User: The target is methylated-DNA--protein-cysteine methyltransferase from Actinomycetota.

Target sequence: MVGEFLSRRFRTNWGEGRITIRDGRLVGVELPPLDAETGAEDRRTAGHRVSSDDIWALETWVEALESYFRGERLSWSEDEVPLHDLGVGRFEEAVYSALVLVPAATTVSYGELAAMAGHPRAARAVGNAMASNPVPIVIPCHRVIRADGTLGRYGRDPAWKERLLQHERRFAGKSRSSA

Starting antibody Fv: VH: EVQLQQSGPELVQPGASVKISCKTSGYSFTIISMHWVKQSHGKSLEWIGGIFTLSGRASYKQSFKDKATLTVDKSSSTAYMELNSLTSEDSAVYYCATSSGRYWGQGTLVTVSA VL: DILLTQSPAILSVSPGERVSFSCRASQSVDSYLHWFQQRINGSPRLLIEYASRSASGIPSRFSGSGSGTDFTLTINSVESEDIADYYCQQGVNEIPTFGSGTKLEIK

In silico complex, binder last:
């Protein structure tokens, strides 16, 4: 059987988010605010020791996400994104592979992304893939907007989509040069 | 396929320093941590320290804090370990490995001659 | 500091036999114990992680069991390519430690 899910919080100017790993691979990202329930985090930390391998993996991804919110990096290359480890279907993988190529501070429409993924008539299915994205920010679903320029839906808090786009516009150029 | 390629064997005099490299390919260097392990001939493995490849922040076993220095060069996807003030007790094979232990370098033999 | 004691130091068996490697921890490591194989002139290879989970690509004849302080690696039917040293490693603390190792010999 696969390893347990392990989580750790990361800090942003808008509160704490959470990353989740399994077997050292990123499998989840949650934006602030987090649910008030602390049971999952307590279960993983209270009464259960975390291996040194797990500590190193968790801290690696915390550093990566905090670097994003400091504007020090705004995108991950395809090699950095663990698409194959997410357990998604071939369609979702094709869509996410195309999406990670969309530069920070830019956007594409759902239809444009569908075409980029090799499925030019699948804009609705692309919308479903955006809604089910387990690792927002790393797979930048916030960069997908409607053809008329409106933002569309984004998770439970639609303000996050505009916030992430504004964040990326603020730091665009700095992240690319500061590598 | 993921590969960790280490620099070749070193024969050095007591008191010298050596810098071992570990070049990565087949995965993103910035999303891992790199660990260094010592194995004296015929003996078990001993963790030296680890380094976060994105930030360059390192952590060391207490006995190696004054012996080893870990660094990274992100542009070449290469991690380094420098060993200073070498003595015969430092003669060993040194490995780099990813944090999960899933990928290991081939090892670098360091021999400190009298 | 967590001491891992492996016994015996040497196991000598015939091909096809079942063999078990013992690892005892000086204090509980829960399930945070991993097993490595190191063939002569080779690098360590991860076999079992978290006491009982097979690493990717590891033959099914390898299995692990145990929790707390007592752990076992088992090879159900030993093959000649299994000649190697075997190490346990705990990762419950930030400073991982390895056991002293058990050498497997094939008669």
């Amino acid at each position: 059987m696969v390893g347990e899910f392990l989580s750790r919080r990361f800090r942003t100017n808008w509160g704490e988010g959470r990353i989740t790993i399994r077997d050292g691979r990123l499998v989840g990202v949650e934006l602030p605010p987090l649910d008030a329930e602390t049971g999952a985090e307590d279960r993983r930390t209270a009464g259960h020791r975390v291996s040194s391998d797990d500590i190193w993996a968790l801290e690696t991804w915390v550093e990566a996400l905090e670097s994003y919110f400091r504007g020090e990096r705004l995108s991950w290359s395809e090699d950095e994104v663990p698409l194959h480890d997410l357990g998604v279907g071939r369609f979702e993988e094709a869509v996410y592979s195309a999406l990670v190529l969309v530069p920070a501070a830019t956007t594409v429409s759902y239809g444009e992304l569908a075409a980029m993924a090799g499925h030019p008539r699948a804009a609705r299915a692309v919308g479903n893939a955006m809604a089910s994205n387990p690792v927002p920010i790393v797979i930048p679903c916030h960069r997908v907007i409607r053809a008329d320029g409106t933002l569309g839906r984004y998770g439970r808090d639609p303000a996050w989509k505009e916030r992430l786009l504004q964040h990326e516009r603020r730091f665009a150029g700095k992240s690319r040069s500061s590598a | 396929e993921v590969q960790l390629q280490q620099s070749g064997p070193e024969l050095v005099q007591p008191g010298a320093s050596v810098k071992i490299s570990c070049k990565t390919s087949g995965y993103s260097f910035t999303i891992i941590s790199m660990h260094w392990v010592k194995q004296s001939h015929g003996k078990s493995l001993e963790w030296i320290g680890g380094i976060f490849t994105l930030s360059g922040r390192a952590s060391y076993k207490q006995s190696f804090k004054d012996k080893a220095t870990l660094t990274v060069d992100k542009s070449s996807s290469t991690a380094y370990m420098e060993l200073n003030s070498l003595t015969s007790e430092d003669s060993a094979v040194y490995y780099c490995a990813t944090s999960s232990g899933r990928y290991w370098g081939q090892g670098t033999l360091v021999t400190v001659s009298a | 500091d967590i001491l891992l004691t492996q016994s015996p130091a040497i196991l000598s068996v015939s091909p096809g036999e079942r063999v078990s490697f013992s690892c005892r921890a000086s204090q509980s490591v829960d399930s945070y114990l991993h097993w490595f194989q190191q063939r002569i002139n080779g690098s360590p290879r991860l076999l079992i992680e978290y006491a009982s989970r097979s690493a990717s690509g590891i033959p099914s004849r390898f299995s692990g069991s145990g929790s707390g302080t007592d752990f076992t690696l088992t090879i159900n039917s030993v093959e000649s390519e299994d000649i190697a040293d075997y190490y346990c490693q705990q990762g419950v603390n930030e400073i991982p430690t390895f056991g002293s190792g058990t050498k497997l010999e094939i008669k």

All structures and binding effects here are computed predictions, not measurements.

With each chain numbered sequentially, H: and L: marking heavy and light chains, and target residues unprefixed, what does H:F52Y+L:Y32L do?

Expert: The modelled interface deteriorates. Originally, H:F52 in CDR-H2 lies against W56, E59 and E63, and L:Y32 in CDR-L1 against S51. The variant adds a hydroxyl to one ring and removes the other ring, but cannot be placed reliably, leaving the cause unclear.

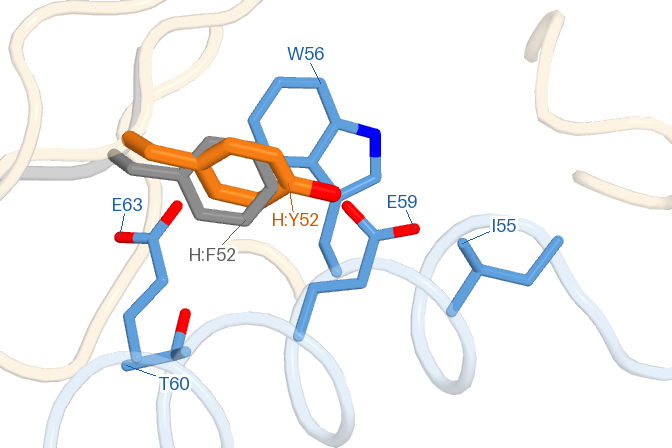
H:F52Y overlaid on the earlier pose near W56, E59 and E63, with the old side chain gray, the new orange and target residues blue. These views use one predicted model apiece and draw its polar contacts as dashes; the text goes by what most predictions agree on, which may be fewer bonds.

User: What about L:S28G+L:Y32L?

Expert: Predicted binding is essentially unchanged. In CDR-L1, leucine keeps the S51 contact and reaches R49, to which the glycine backbone hydrogen-bonds. The tyrosine ring seems dispensable, but the starting design stays.

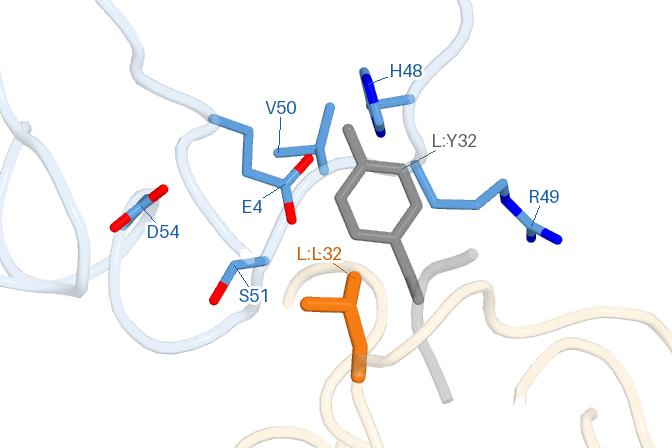
L:Y32L beside R49 and S51.

User: And H:L54Y+L:R53K?

Expert: The predicted effect is negative. H:L54 rests against E63 and A64, while L:R53 in CDR-L2 grazes M1 and D23. Tyrosine may be too bulky beside that helix, though no dependable pose confirms this.

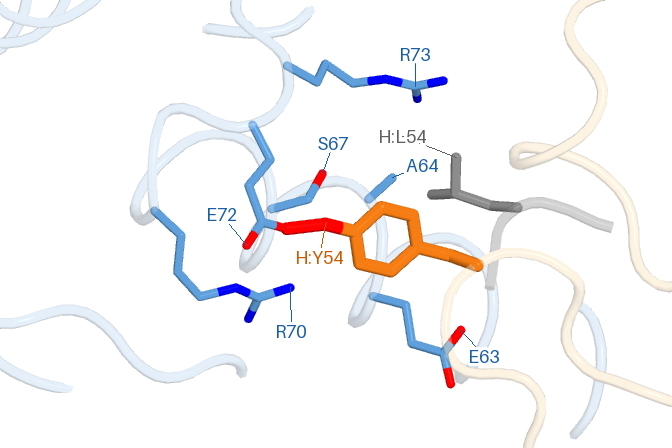
H:L54Y near E63 and A64.

User: How does H:R57Q+H:S100R fare?

Expert: It is predicted to impair binding severely, with no trustworthy placement. Neutral glutamine cannot keep the salt bridges from H:R57 to E59 and E63, a plausible cost. The large arginine at H:100, a CDR-H3 position previously without stable contact, could also contribute.

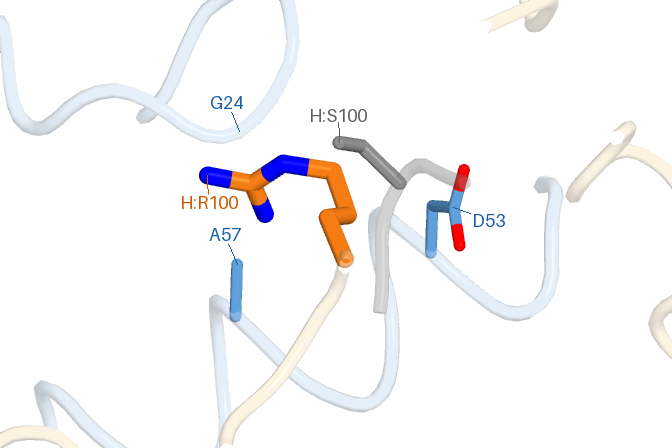
H:S100R near G24, D53 and A57.

User: What happens with H:H35V+H:F52L+L:S28W?

Expert: The modelled interface deteriorates sharply, and its geometry becomes uncertain. H:H35 and H:F52 both meet W56, so replacing their rings with smaller aliphatic groups may loosen that packing. The tryptophan introduced near R49 cannot be judged separately.

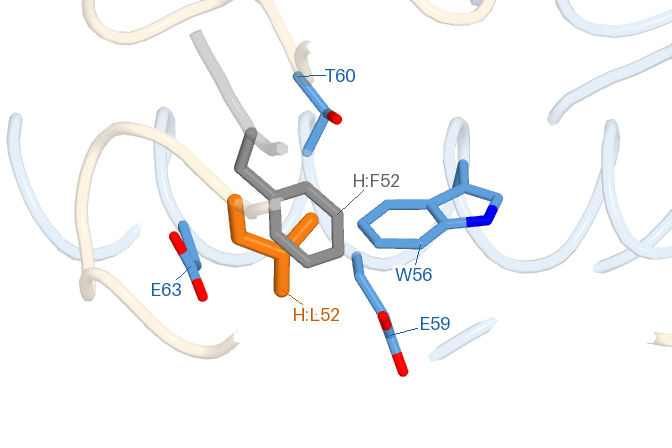
H:F52L beside W56, E59 and E63.

User: And H:I31V+H:S100D?

Expert: The predicted effect is strongly negative. Valine shortens a CDR-H1 side chain that touches W61 and E80, and aspartate adds negative charge near an acidic surface. Either could matter, but there is no reliable structure to consult.

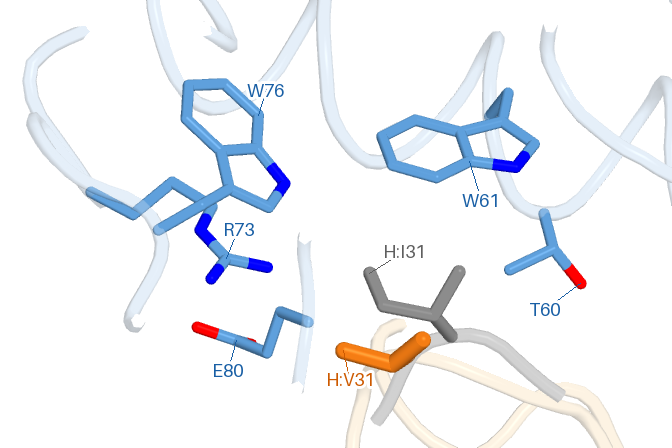
H:I31V among W61, W76 and E80.

User: What does L:G91Y+L:P96T do?

Expert: It is predicted to impair binding greatly. In CDR-L3, L:G91 hydrogen-bonds to S52 backbone to backbone, and L:P96 brushes the same residue. Replacing both glycine and proline might reshape the loop, although the new contacts are unresolved.

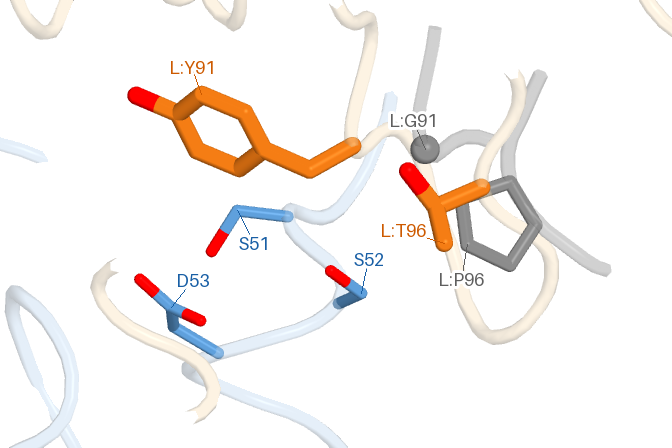
L:G91Y+L:P96T beside S51, S52 and D53.

User: How about H:I32S+L:Y32V+L:G91S?

Expert: The modelled interface improves, making this the best design so far. The substituted positions keep their roles: H:S32 skims T60, L:V32 touches S51, and L:S91 retains the S52 backbone bond. Elsewhere, H:S28 gains contact with D79 and L:Y50 hydrogen-bonds to S51. This suggests a subtle repositioning that no single substitution can claim.

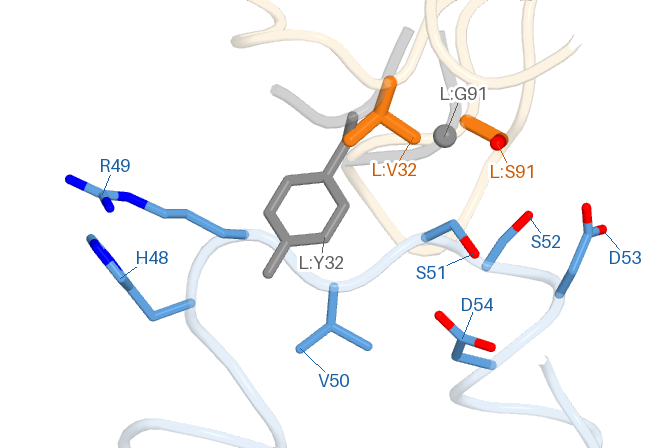
L:Y32V+L:G91S near S51, S52 and D53.

User: On that background, what does H:S99N+L:S31R do?

Expert: The predicted effect is positive, and both substitutions carry forward. Where H:S99 in CDR-H3 only grazed D53 and W56, the longer asparagine lies against D53 and hydrogen-bonds to its backbone. L:R31 just reaches M1. Elsewhere, L:S91 bonds to D53, H:W47 meets W56, H:S28 trades D79 contact for an E80 bond, and L:Y50 loses its S51 bond. Better engagement of D53 is a plausible explanation.

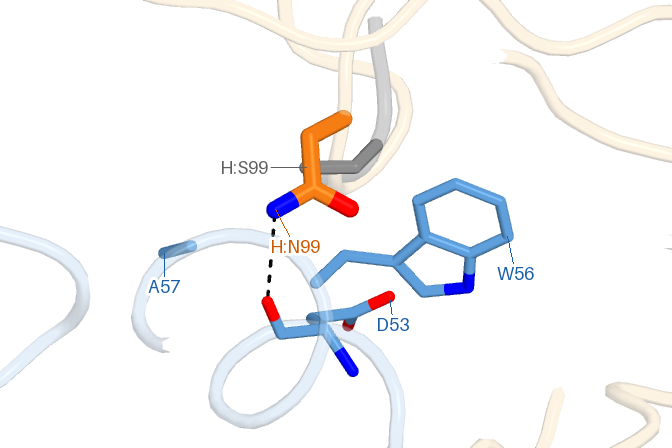
H:S99N beside D53, W56 and A57.

User: And L:D30K+L:S91T?

Expert: The modelled interface deteriorates markedly. Lysine largely loses the aspartate's contact with R49, perhaps through charge repulsion. Threonine still bonds to S52 and D53, but its extra methyl may shift the fit. Although L:Y50 gains D53, the H:R57 bridge to E63 disappears, as do contacts from H:W47 to W56 and L:V32 to S51.

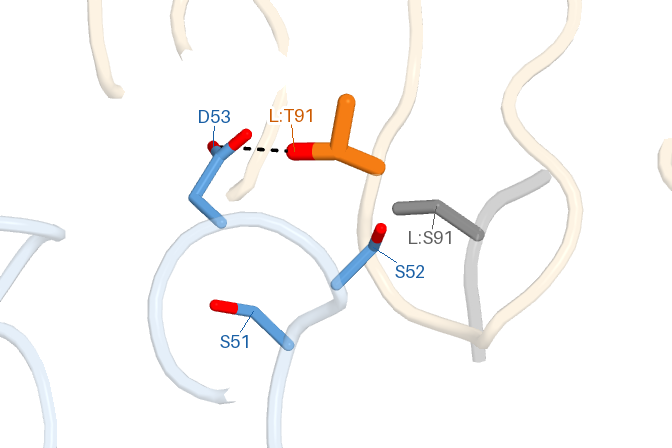
L:S91T near S51, S52 and D53.

User: What about L:R31K+L:Y50N?

Expert: This variant is predicted to impair binding. Neither new residue holds a contact, and asparagine seems too short to keep the hydrogen bond from L:Y50 in CDR-L2 to D54. L:R53 gains contact with D23, but H:W47 leaves W56.

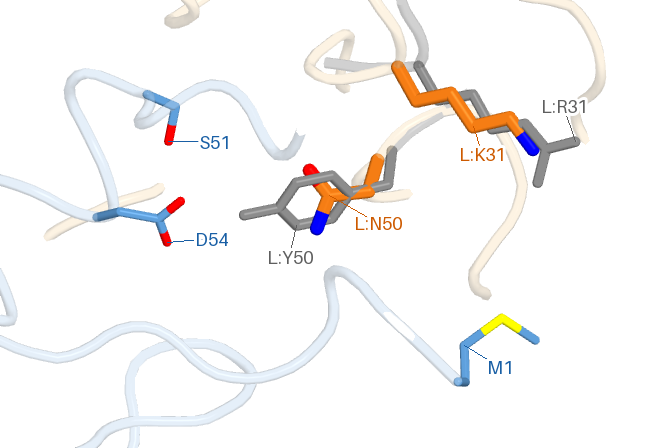
L:R31K+L:Y50N with M1, S51 and D54.

User: How does H:S32K+H:I51L+H:F52E fare?

Expert: The predicted effect is heavily negative, without a credible pose. H:S32 and H:I51 hardly touch the target, whereas H:F52 lies along W56, E59, T60 and E63. Glutamate there would remove aromatic packing and face acidic neighbours, making it a likely but unproven cause.

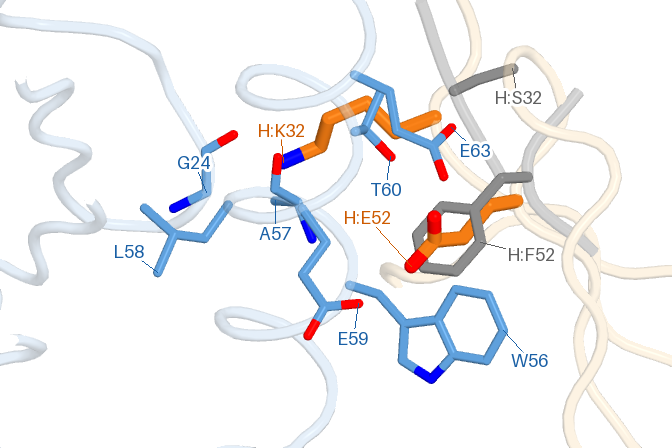
H:S32K+H:F52E overlaid on the earlier pose near W56, E59, T60 and E63.

User: And L:Y50R+L:S91Y+L:P96T?

Expert: The modelled interface deteriorates greatly. L:R50 forms salt bridges with D23 and D54, and H:S100 bonds to D53. However, L:Y91 exchanges serine's D53 hydrogen bond for packing along S51 to D53, L:T96 makes no lasting contact, and H:W47 loses W56. These mixed changes do not readily explain so large a decline.

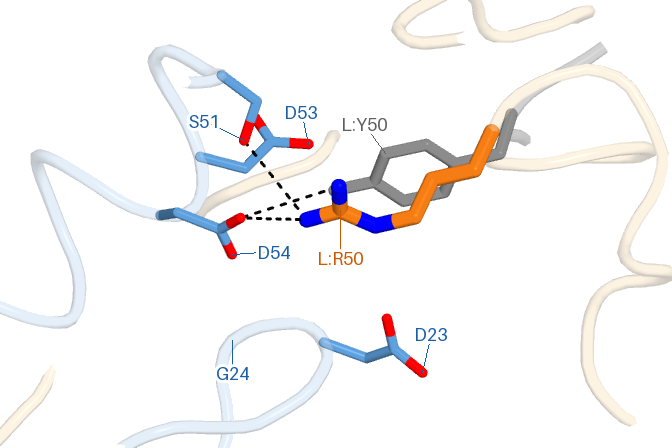
L:Y50R near D23, D53 and D54.

User: What happens with H:F52W+L:E94H?

Expert: It is predicted to impair binding substantially. Tryptophan hydrogen-bonds to the W56 backbone but gives up T60 and E63, while histidine in CDR-L3 only brushes S52 and I55. H:R57 loses its E63 bridge, and L:Y50 switches from D54 to D23 and D53. The larger ring may displace CDR-H2.

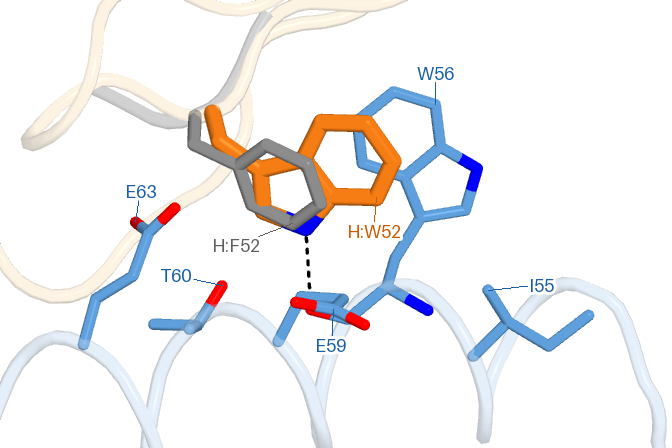
H:F52W beside W56, E59 and E63.

User: What about H:F52R+H:N99P+L:S91L?

Expert: The predicted effect is strongly negative. The substitutions remove the ring against W56 and polar side chains that bond to D53. Those losses probably matter, though the variant's placement is too uncertain to tell.

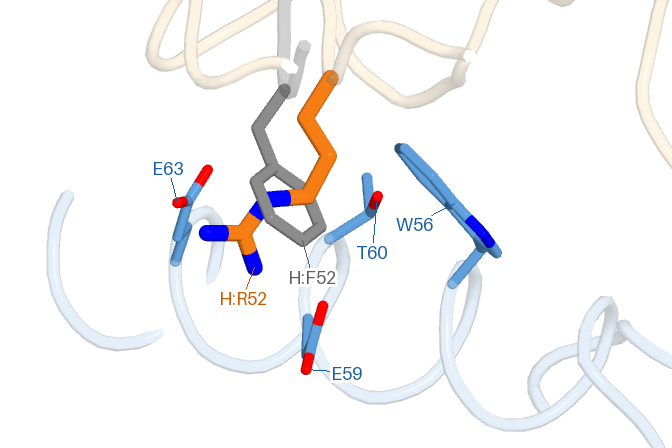
H:F52R near W56, E59 and E63.

User: And H:I31N+H:F52Y?

Expert: The modelled interface improves, giving a new best design so far. Asparagine keeps isoleucine's contacts with W61 and E80 while adding hydrogen bonds to R73 and W76, suggesting that this site suits a polar amide. Tyrosine preserves packing with W56, E59 and E63, though not T60. New hydrogen bonds also link H:S28 to D79, L:Q27 to R49 and L:N93 to V50. H:F52Y appeared in an unfavorable pair earlier, so its own contribution is unclear.

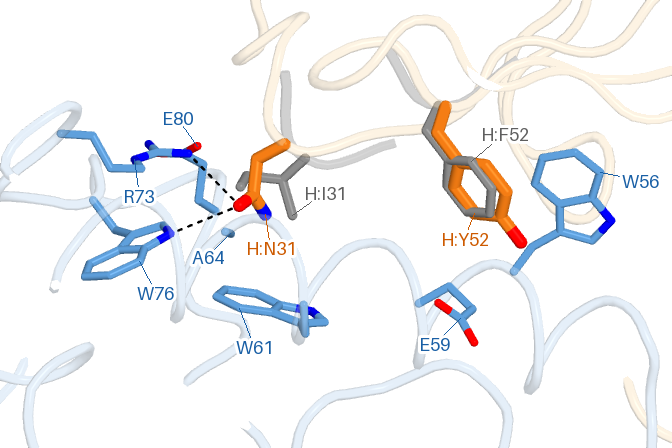
H:I31N+H:F52Y with W56, W61, R73, W76 and E80.

User: From there, what does H:S32L+H:H35F do?

Expert: It is predicted to impair binding. Locally little changes: leucine still skims T60, and phenylalanine meets W56 as histidine did. But H:N31 loses W61 and its W76 bond, and H:S28 its D79 bond, despite new bonds to E80, D23 and S52. The larger hydrophobic residues may nudge CDR-H1 aside.

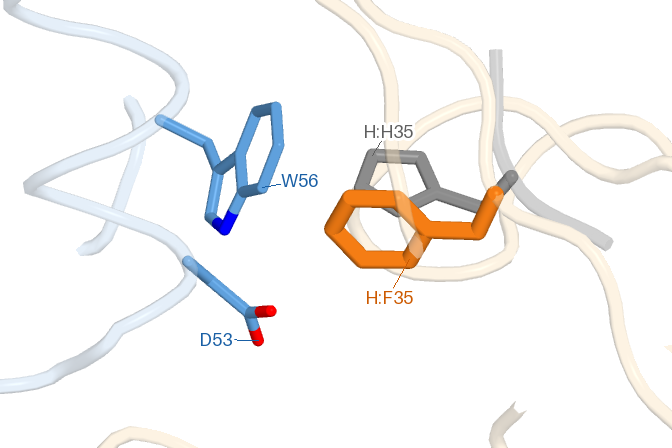
H:H35F beside D53 and W56.

User: Which design is best overall?

Expert: It carries H:I31N+H:I32S+H:F52Y+H:S99N+L:S31R+L:Y32V+L:G91S. Its predicted binding is far better than the starting design's, with moderate confidence in the modelled interface.

Final sequence: VH: EVQLQQSGPELVQPGASVKISCKTSGYSFTNSSMHWVKQSHGKSLEWIGGIYTLSGRASYKQSFKDKATLTVDKSSSTAYMELNSLTSEDSAVYYCATNSGRYWGQGTLVTVSA VL: DILLTQSPAILSVSPGERVSFSCRASQSVDRVLHWFQQRINGSPRLLIEYASRSASGIPSRFSGSGSGTDFTLTINSVESEDIADYYCQQSVNEIPTFGSGTKLEIK

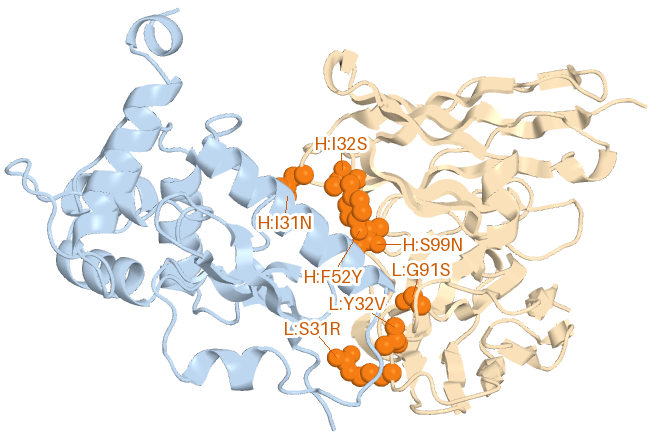
The final complex, with the target pale blue, the binder pale orange and substituted side chains as orange spheres.

User: What does this target want from a binder?

Expert: The predictions favor enclosing W56 with H:S33, H:H35, H:W47, H:S59 and a phenylalanine or tyrosine at H:52. Around that core, they favor hydrogen-bonding side chains: asparagine at H:31 for R73 and W76, asparagine at H:99 and a small serine at L:91 for the S52 and D53 region, and tyrosine at L:50 for D54. Arginines complement the acidic patches, with H:R57 bridging E59 and E63, and L:R31 and L:R53 meeting D23 in the final model.

They disfavor nonaromatic residues or tryptophan at H:52, anything larger than serine at L:91, replacing H:H35, and losing the H:R57 bridges. Added positive charge alone is no guarantee of a better modelled interface. Because every variant combines substitutions, these preferences for individual positions remain inferences.